# Mutating a nanobody against a Puppervirus helix-turn-helix DNA binding domain protein

Target: MTPPRARTTDPETSHFAAPDNPTRLAQRLALLRAYRGSSRPLCDADAAARAGLTSEDGAWKRCSDLRAEGLVEFVLDSHGHALKVGGPRGRLVRISRITAAGRAYLRGR

Starting nanobody (both chains numbered sequentially): EVQLVESGGGLVQTGDSLRLSCAASGSISSNVPPAWFRQAPGKQRELVARVMRYVPNEYADFAKVRFTISRDTAKQTVYLQMSSLRPEDTAVYYCAVNEDDRLYWGQGTQVTVSS

Structure prediction before any mutation:
Amino acid sequence: MTPPRARTTDPETSHFAAPDNPTRLAQRLALLRAYRGSSRPLCDADAAARAGLTSEDGAWKRCSDLRAEGLVEFVLDSHGHALKVGGPRGRLVRISRITAAGRAYLRGR
Amino acid sequence: EVQLVESGGGLVQTGDSLRLSCAASGSISSNVPPAWFRQAPGKQRELVARVMRYVPNEYADFAKVRFTISRDTAKQTVYLQMSSLRPEDTAVYYCAVNEDDRLYWGQGTQVTVSS
């Protein structure tokens, strides 16, 4: 189970969810802005690069958290599976885009 | 690990209302927002509505006025109330969650709206 977020900066996001520390919150906002600013869906590596995150920052986990919260979503194929495209290392990767909910979340930040 | 069971579909007439239910079993994180999707023959599966935790619920444009998504925490169930149904709402309706980057879908429930 993904650890929950805490309440220290957003009273309804906490408790029940562990609080984001300031660095993690900043990383999540940077990723959301990267998705919002892109005209095309992004794989996790490209979103992380645009957000200024390294692999040591756990960018994959931050992207996964945003998807679990519905702020970012996988692009789906016609069968409902996550669409895979050619990625930076020549492997198939899943791509994601910001949701309407993710855009609304950013407006309150 | 997660099982989703939709119910409430059927054959109805234009203008009718219908309530779909999605019951989830197994371990689901409390912050995972369940969603309804639909797929008509020959079309892409599309979002209908998503329950959100920290922002208003999300609706597709076609659903904003006529459909309401809601959650019954006591029953661990998510509902889609559909009103003023039209033939173009005919589709298989699916409940979905994304848990740990795994997409889980129910088997779907058929909604058919006759003219």

All structures and binding changes here were predicted by computation, not measured.

## Step 1: Met52→Thr and Asp100→Asn

Met52→Thr with Asp100→Asn was predicted to strengthen binding. In CDR2, methionine had touched target Gly70 and Ala101; the shorter threonine kept only Ala101, while binder Arg50 picked up Gly70 and binder Tyr54 reached target Tyr105. A smaller residue may have let these neighbours settle closer. Position 100 in CDR3 made no lasting contact either way, though losing its charge could also have mattered. Both mutations entered the parent sequence.

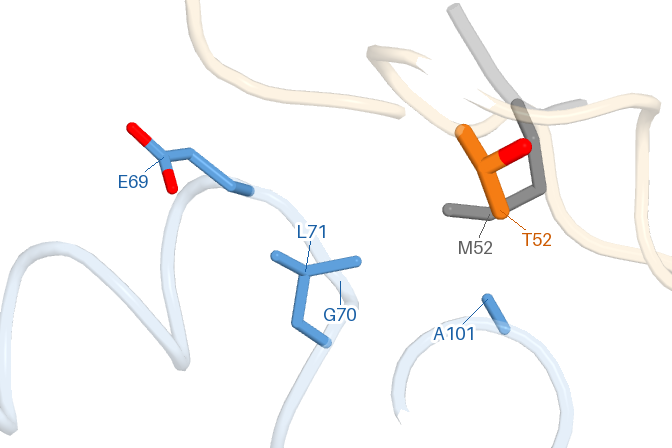
Met52→Thr near target Gly70 and Ala101, with the old side chain gray, the new one orange and target residues blue. Throughout, dashed lines are the polar contacts of just the one model drawn; the description keeps to bonds found in a majority of the models.

## Step 2: Asn31→Ser and Glu99→Ala

The binder bearing Asn31→Ser and Glu99→Ala engaged the target more tightly than its parent in the model. In CDR1, asparagine had only grazed target Ala68, whereas serine rested against it. The binder shifted: its Val32 formed a backbone-to-backbone hydrogen bond with Ala68 and touched target Glu69, and its Asn98 met target Arg67. These gains plausibly outweighed lost CDR3 contacts with target Phe74 and Ala82. Position 99 had no stable contact before or after. Both mutations were carried forward.

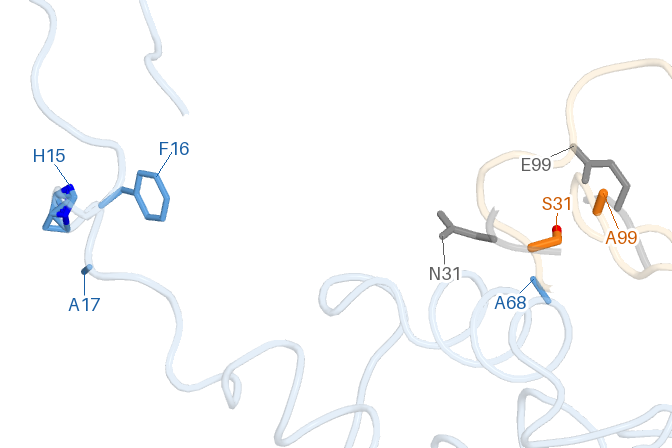
Asn31→Ser and Glu99→Ala, with target His15, Phe16, Ala17 and Ala68.

## Step 3: Tyr54→Asp and Asp101→Tyr

Our calculations indicated that Tyr54→Asp with Asp101→Tyr strongly disfavored complex formation. Binder Tyr54 had hydrogen-bonded to target Arg28 and Glu69 and lain against Leu71 and Tyr105; aspartate retained only Tyr105. Binder Asp101 had formed salt bridges with target Arg67 and Arg94, a hydrogen bond to Ser64 and a backbone hydrogen bond to Arg94. In a shifted pose, tyrosine merely leaned on target Trp60, Lys61 and Ser64. Two polar networks were gone, and the parent sequence stayed.

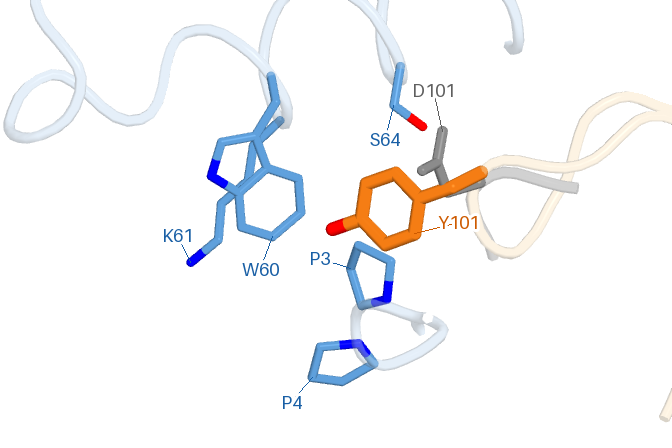
Asp101→Tyr near target Trp60, Lys61 and Ser64, with the old binder overlaid on the new pose.

## Step 4: Arg50→Gly and Asp101→Tyr

For Arg50→Gly with Asp101→Tyr, the predicted verdict was a large loss. No reliable binding arrangement emerged, so only the old contacts could guide interpretation. Arg50 in CDR2 had formed a salt bridge with target Glu73, which glycine cannot do. With Asp101 also replaced, the binder probably lacked charge partners for both an acidic and a basic patch. Neither mutation was kept.

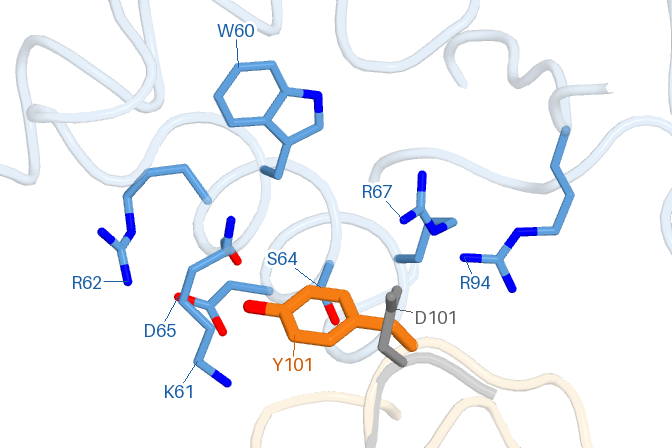
Asp101→Tyr near target Ser64, Arg67 and Arg94, with the variant overlaid on the parent's pose.

## Step 5: Asp101→Thr, Arg102→Ser and Leu103→Phe

Asp101→Thr, Arg102→Ser and Leu103→Phe, all in CDR3, were together expected to weaken binding. Threonine preserved the backbone hydrogen bond to target Arg94 but lost both salt bridges and the bond to Ser64. Position 102 remained peripheral, while phenylalanine added target Leu76 to leucine's contact with Phe74. The pose moved, breaking the contacts of binder Ser31 and Val32. Extra hydrophobic packing apparently did not make up for these losses, and the parent was retained.

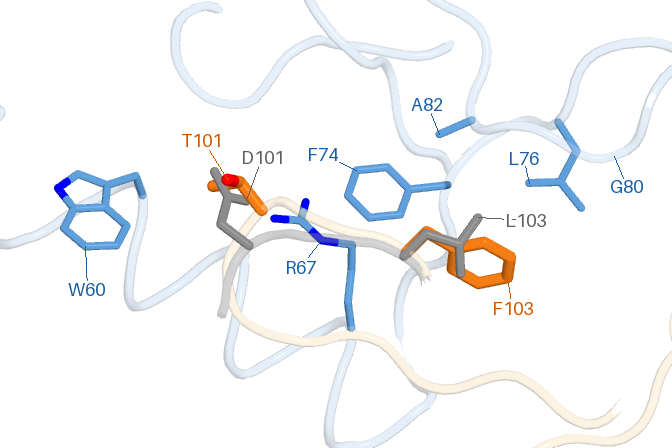
Asp101→Thr and Leu103→Phe near target Arg67, Phe74 and Leu76, with the old binder overlaid on the new pose.

## Step 6: Val32→Glu and Arg50→Met

The binder bearing Val32→Glu and Arg50→Met was predicted to hold the target far less tightly than its parent, and could not be placed with confidence. Valine had sat against target Glu69, where a second glutamate might be repelled. Methionine has much of arginine's length but no charge to pair with target Glu73. Either could explain the result, and both were dropped.

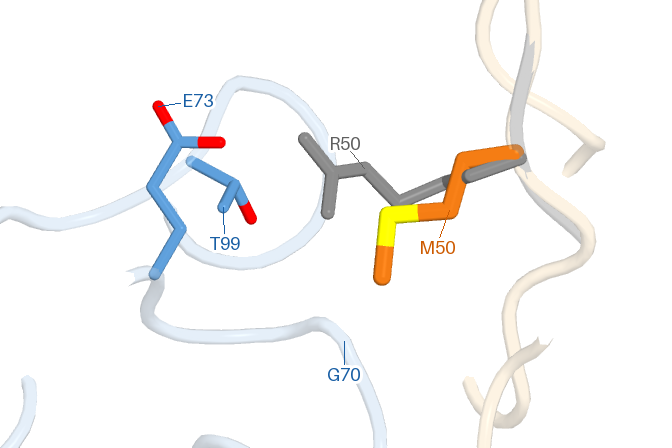
Arg50→Met near target Gly70, Glu73 and Thr99, with the variant overlaid on the parent's pose.

## Step 7: Pro34→Met, Arg53→Lys and Leu103→Pro

Calculations showed Pro34→Met, Arg53→Lys and Leu103→Pro to be highly unfavorable to the complex. Position 34 made no lasting contact, and lysine gave up only arginine's faint touch on target Glu69. Pro103 still met target Phe74, but proline restricts the backbone and may have reshaped CDR3. The binder moved, with its Pro33 replacing Ser31 and Val32 against target Ala68. The contacts did not single out a cause, and the parent stood.

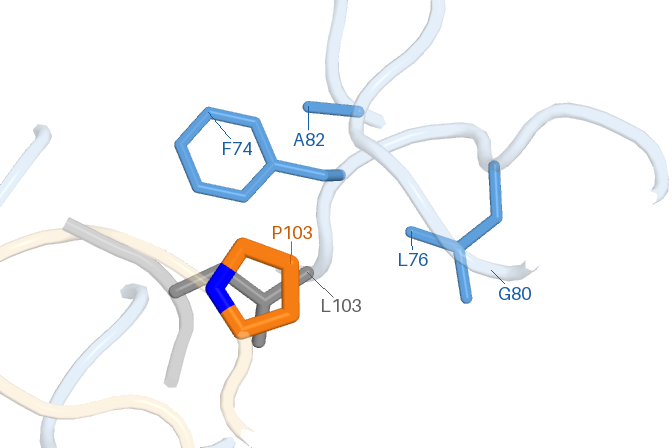
Leu103→Pro near target Phe74, Leu76, Gly80 and Ala82.

## Step 8: Ser31→Glu, Val32→Ile and Val55→Phe

With Ser31→Glu, Val32→Ile and Val55→Phe, the computed result was a heavy loss. The pose changed, Glu31 left target Ala68, and Ile32 only brushed it, without the backbone hydrogen bond. In CDR2, Val55 had fitted against Ala101, Ala104 and Tyr105 on a target helix; phenylalanine lost Ala101. All three replacements were larger, suggesting that these sites suited compact side chains. None was adopted.

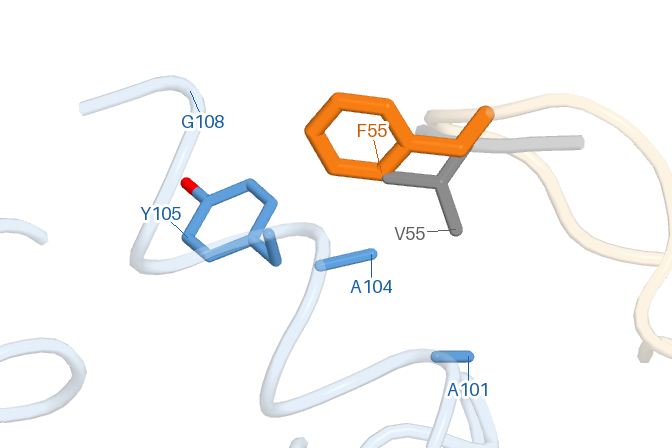
Val55→Phe near target Ala101, Ala104 and Tyr105.

## Step 9: Arg53→Tyr and Asp101→His

Arg53→Tyr with Asp101→His was predicted to weaken binding greatly, leaving no dependable pose. Binder Arg53 had hardly touched the target, so the likelier cause was position 101. Histidine can form hydrogen bonds, but it offers no negative charge to target Arg67 and Arg94. The parent sequence was unchanged.

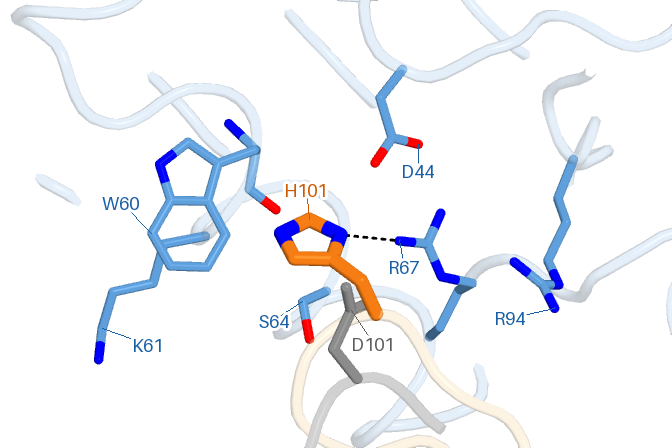
Asp101→His near target Asp44, Ser64, Arg67 and Arg94.

## Step 10: Asn98→Lys and Leu103→Asn

The binder carrying Asn98→Lys and Leu103→Asn bound far less tightly than its parent in the calculations, and its position was uncertain. Asn98 had rested on target Arg67, so lysine may have brought two positive charges together. Polar asparagine was also likely a poor substitute for leucine against target Phe74. Both mutations were discarded.

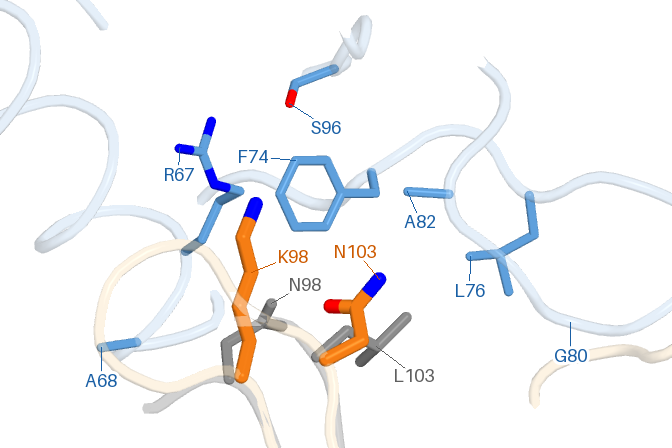
Asn98→Lys and Leu103→Asn near target Arg67 and Phe74, with the variant overlaid on the parent's pose.

## Step 11: Pro34→Met, Arg53→Lys and Leu103→Met

Our calculations indicated that Pro34→Met, Arg53→Lys and Leu103→Met sharply disfavored association. Binder Met34 and Lys53 again made no stable contacts. Met103 touched target Leu76 instead of Phe74, and binder Ser31 and Val32 lost their contacts as the pose shifted. This variant differed from step 7 only at position 103, so proline's rigidity was probably not the whole explanation there. The parent remained.

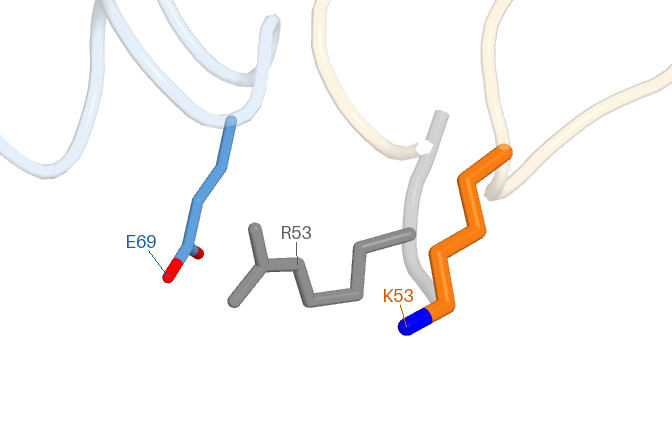
Arg53→Lys near target Glu69.

## Step 12: Arg53→Lys, Glu58→Tyr and Leu103→Val

The modelled verdict on Arg53→Lys, Glu58→Tyr and Leu103→Val was a large loss, without a trustworthy pose. Glu58 in CDR2 had lain against target Ala100, where a bulky ring might fit poorly, and valine may have been too short to cover target Phe74. Binder Arg53 had little contact to lose. These explanations remained tentative, and nothing was carried forward.

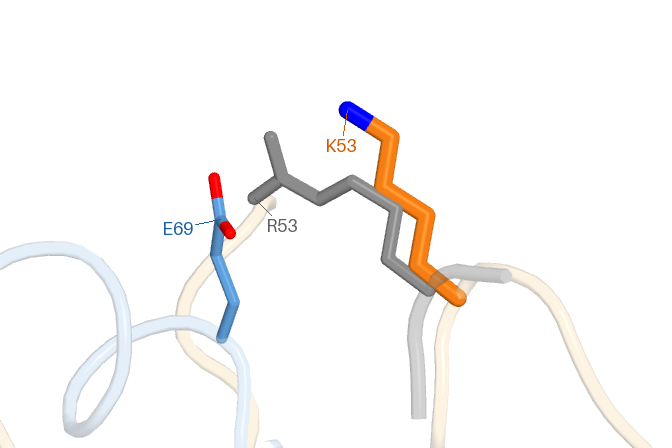
Arg53→Lys near target Glu69, with the variant overlaid on the parent's pose.

## Step 13: Ser31→Arg, Glu58→Lys and Asp101→Gly

Ser31→Arg, Glu58→Lys and Asp101→Gly were expected to weaken binding severely, and no clear arrangement was found. Glycine removed the carboxylate that had paired with target Arg67 and Arg94. The other mutations placed long, positive side chains where the parent met target Ala68 and Ala100. Lost charge pairing and crowding could both have contributed. The parent was kept.

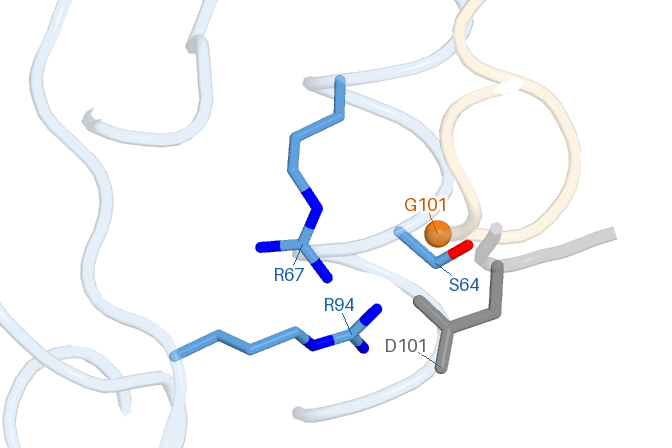
Asp101→Gly near target Ser64, Arg67 and Arg94, with the variant overlaid on the parent's pose.

## Step 14: Arg50→Asn, Val55→Gly and Arg102→Thr

The binder bearing Arg50→Asn, Val55→Gly and Arg102→Thr had far lower predicted affinity than its parent and no convincing pose. Short, neutral asparagine could not reproduce the salt bridge to target Glu73, and glycine had no side chain to lay against target Ala101, Ala104 and Tyr105. Binder Arg102 had only skimmed target Arg94, so it probably mattered less. The mutations were set aside.

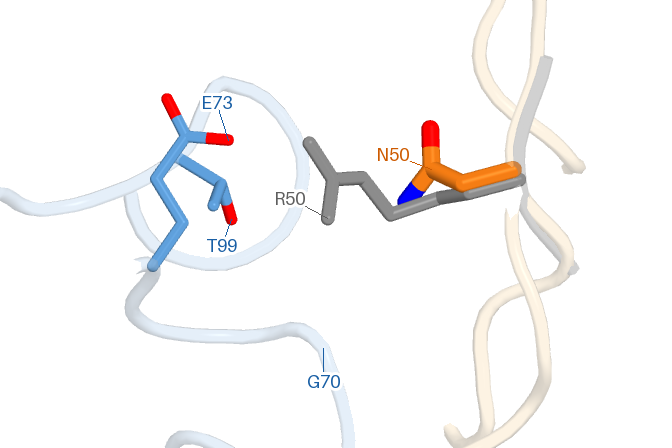
Arg50→Asn near target Gly70, Glu73 and Thr99, with the variant overlaid on the parent's pose.

## Step 15: Tyr54→Arg, Glu58→Asp and Leu103→Tyr

Calculations indicated that Tyr54→Arg, Glu58→Asp and Leu103→Tyr strongly disfavored the complex. Arg54 gained salt bridges with target Asp20 and Glu69, but lost Leu71 and sat near the like charge of Arg28, formerly a hydrogen-bond partner. Position 58 moved from target Ala100 to Ala101, and Tyr103 covered Phe74 and Leu76. Binder Ser31 and Val32 disengaged in the altered pose. The new salt bridges were evidently insufficient, and the parent stayed.

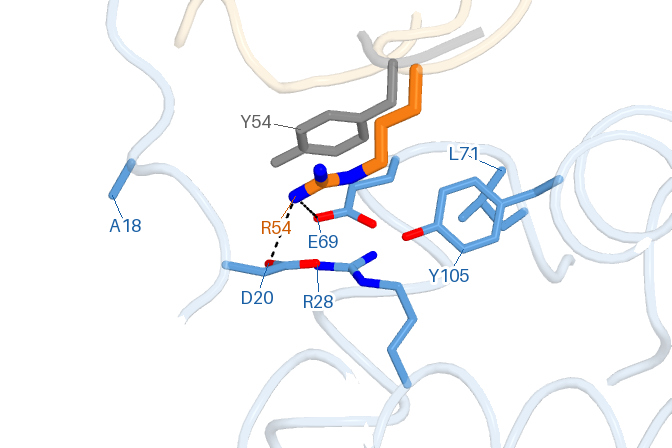
Tyr54→Arg near target Asp20, Arg28 and Glu69, with the old binder overlaid on the new pose.

## Step 16: Pro33→Ala, Pro34→Met and Arg53→Lys

For Pro33→Ala, Pro34→Met and Arg53→Lys, the predicted verdict was a gain. Unlike proline, alanine has a backbone NH to donate. As the pose shifted, binder Ala33 took over Val32's backbone hydrogen bond with target Ala68 and its contact with Glu69. Binder Ser31 left Ala68, and Arg50 gained target Thr99.

Met34 and Lys53 still made no lasting contacts. That pair had fared badly in steps 7 and 11, so adding Ala33, retaining Leu103, or both probably made the difference. All three mutations were kept.

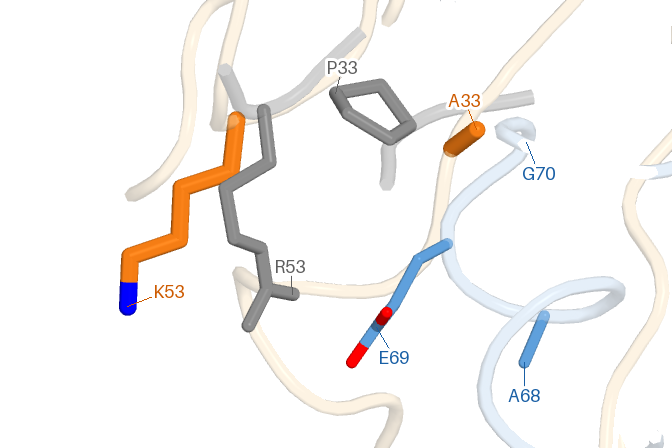
Pro33→Ala and Arg53→Lys near target Ala68, Glu69 and Gly70, with the old binder overlaid on the new pose.

## The resulting design

The best design overall combined the mutations of steps 1, 2 and 16. Its predicted binding was far better than the starting nanobody's, and its interface was modelled with confidence.

Final sequence: EVQLVESGGGLVQTGDSLRLSCAASGSISSSVAMAWFRQAPGKQRELVARVTKYVPNEYADFAKVRFTISRDTAKQTVYLQMSSLRPEDTAVYYCAVNANDRLYWGQGTQVTVSS

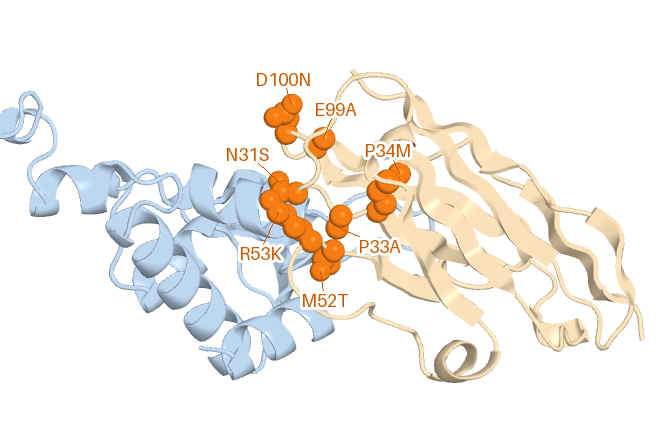
The final complex, with the target pale blue, the binder pale orange and side chains that differ from the start as orange spheres.

## What this target wants from a binder

The predictions favored two charged anchors: binder Arg50 opposite target Glu73, and binder Asp101 beside target Ser64, Arg67 and Arg94, despite the nearby negative charge of target Asp44. Every variant replacing either fared worse, although each also carried other mutations.

Around these anchors, they favored binder Tyr54, with its ring and hydroxyl, against target Glu69 and Tyr105; compact Val55 on the target helix bearing Ala101 and Ala104; and Leu103 against target Phe74 and Ala82. Small residues at binder positions 31, 33 and 52 accompanied the gains, with CDR1 offering a backbone hydrogen bond to target Ala68. Framework Phe37, Gln39, Gln44, Arg45 and Trp105, never mutated, held the target loop from Leu76 to Gly80.

The predictions argued against removing the anchors' charges, crowding the target's alanines, or placing like charges beside target Arg28, Arg67 or Glu69. Extra contacts at binder position 103 never rescued a variant, so leucine remained the favored choice there.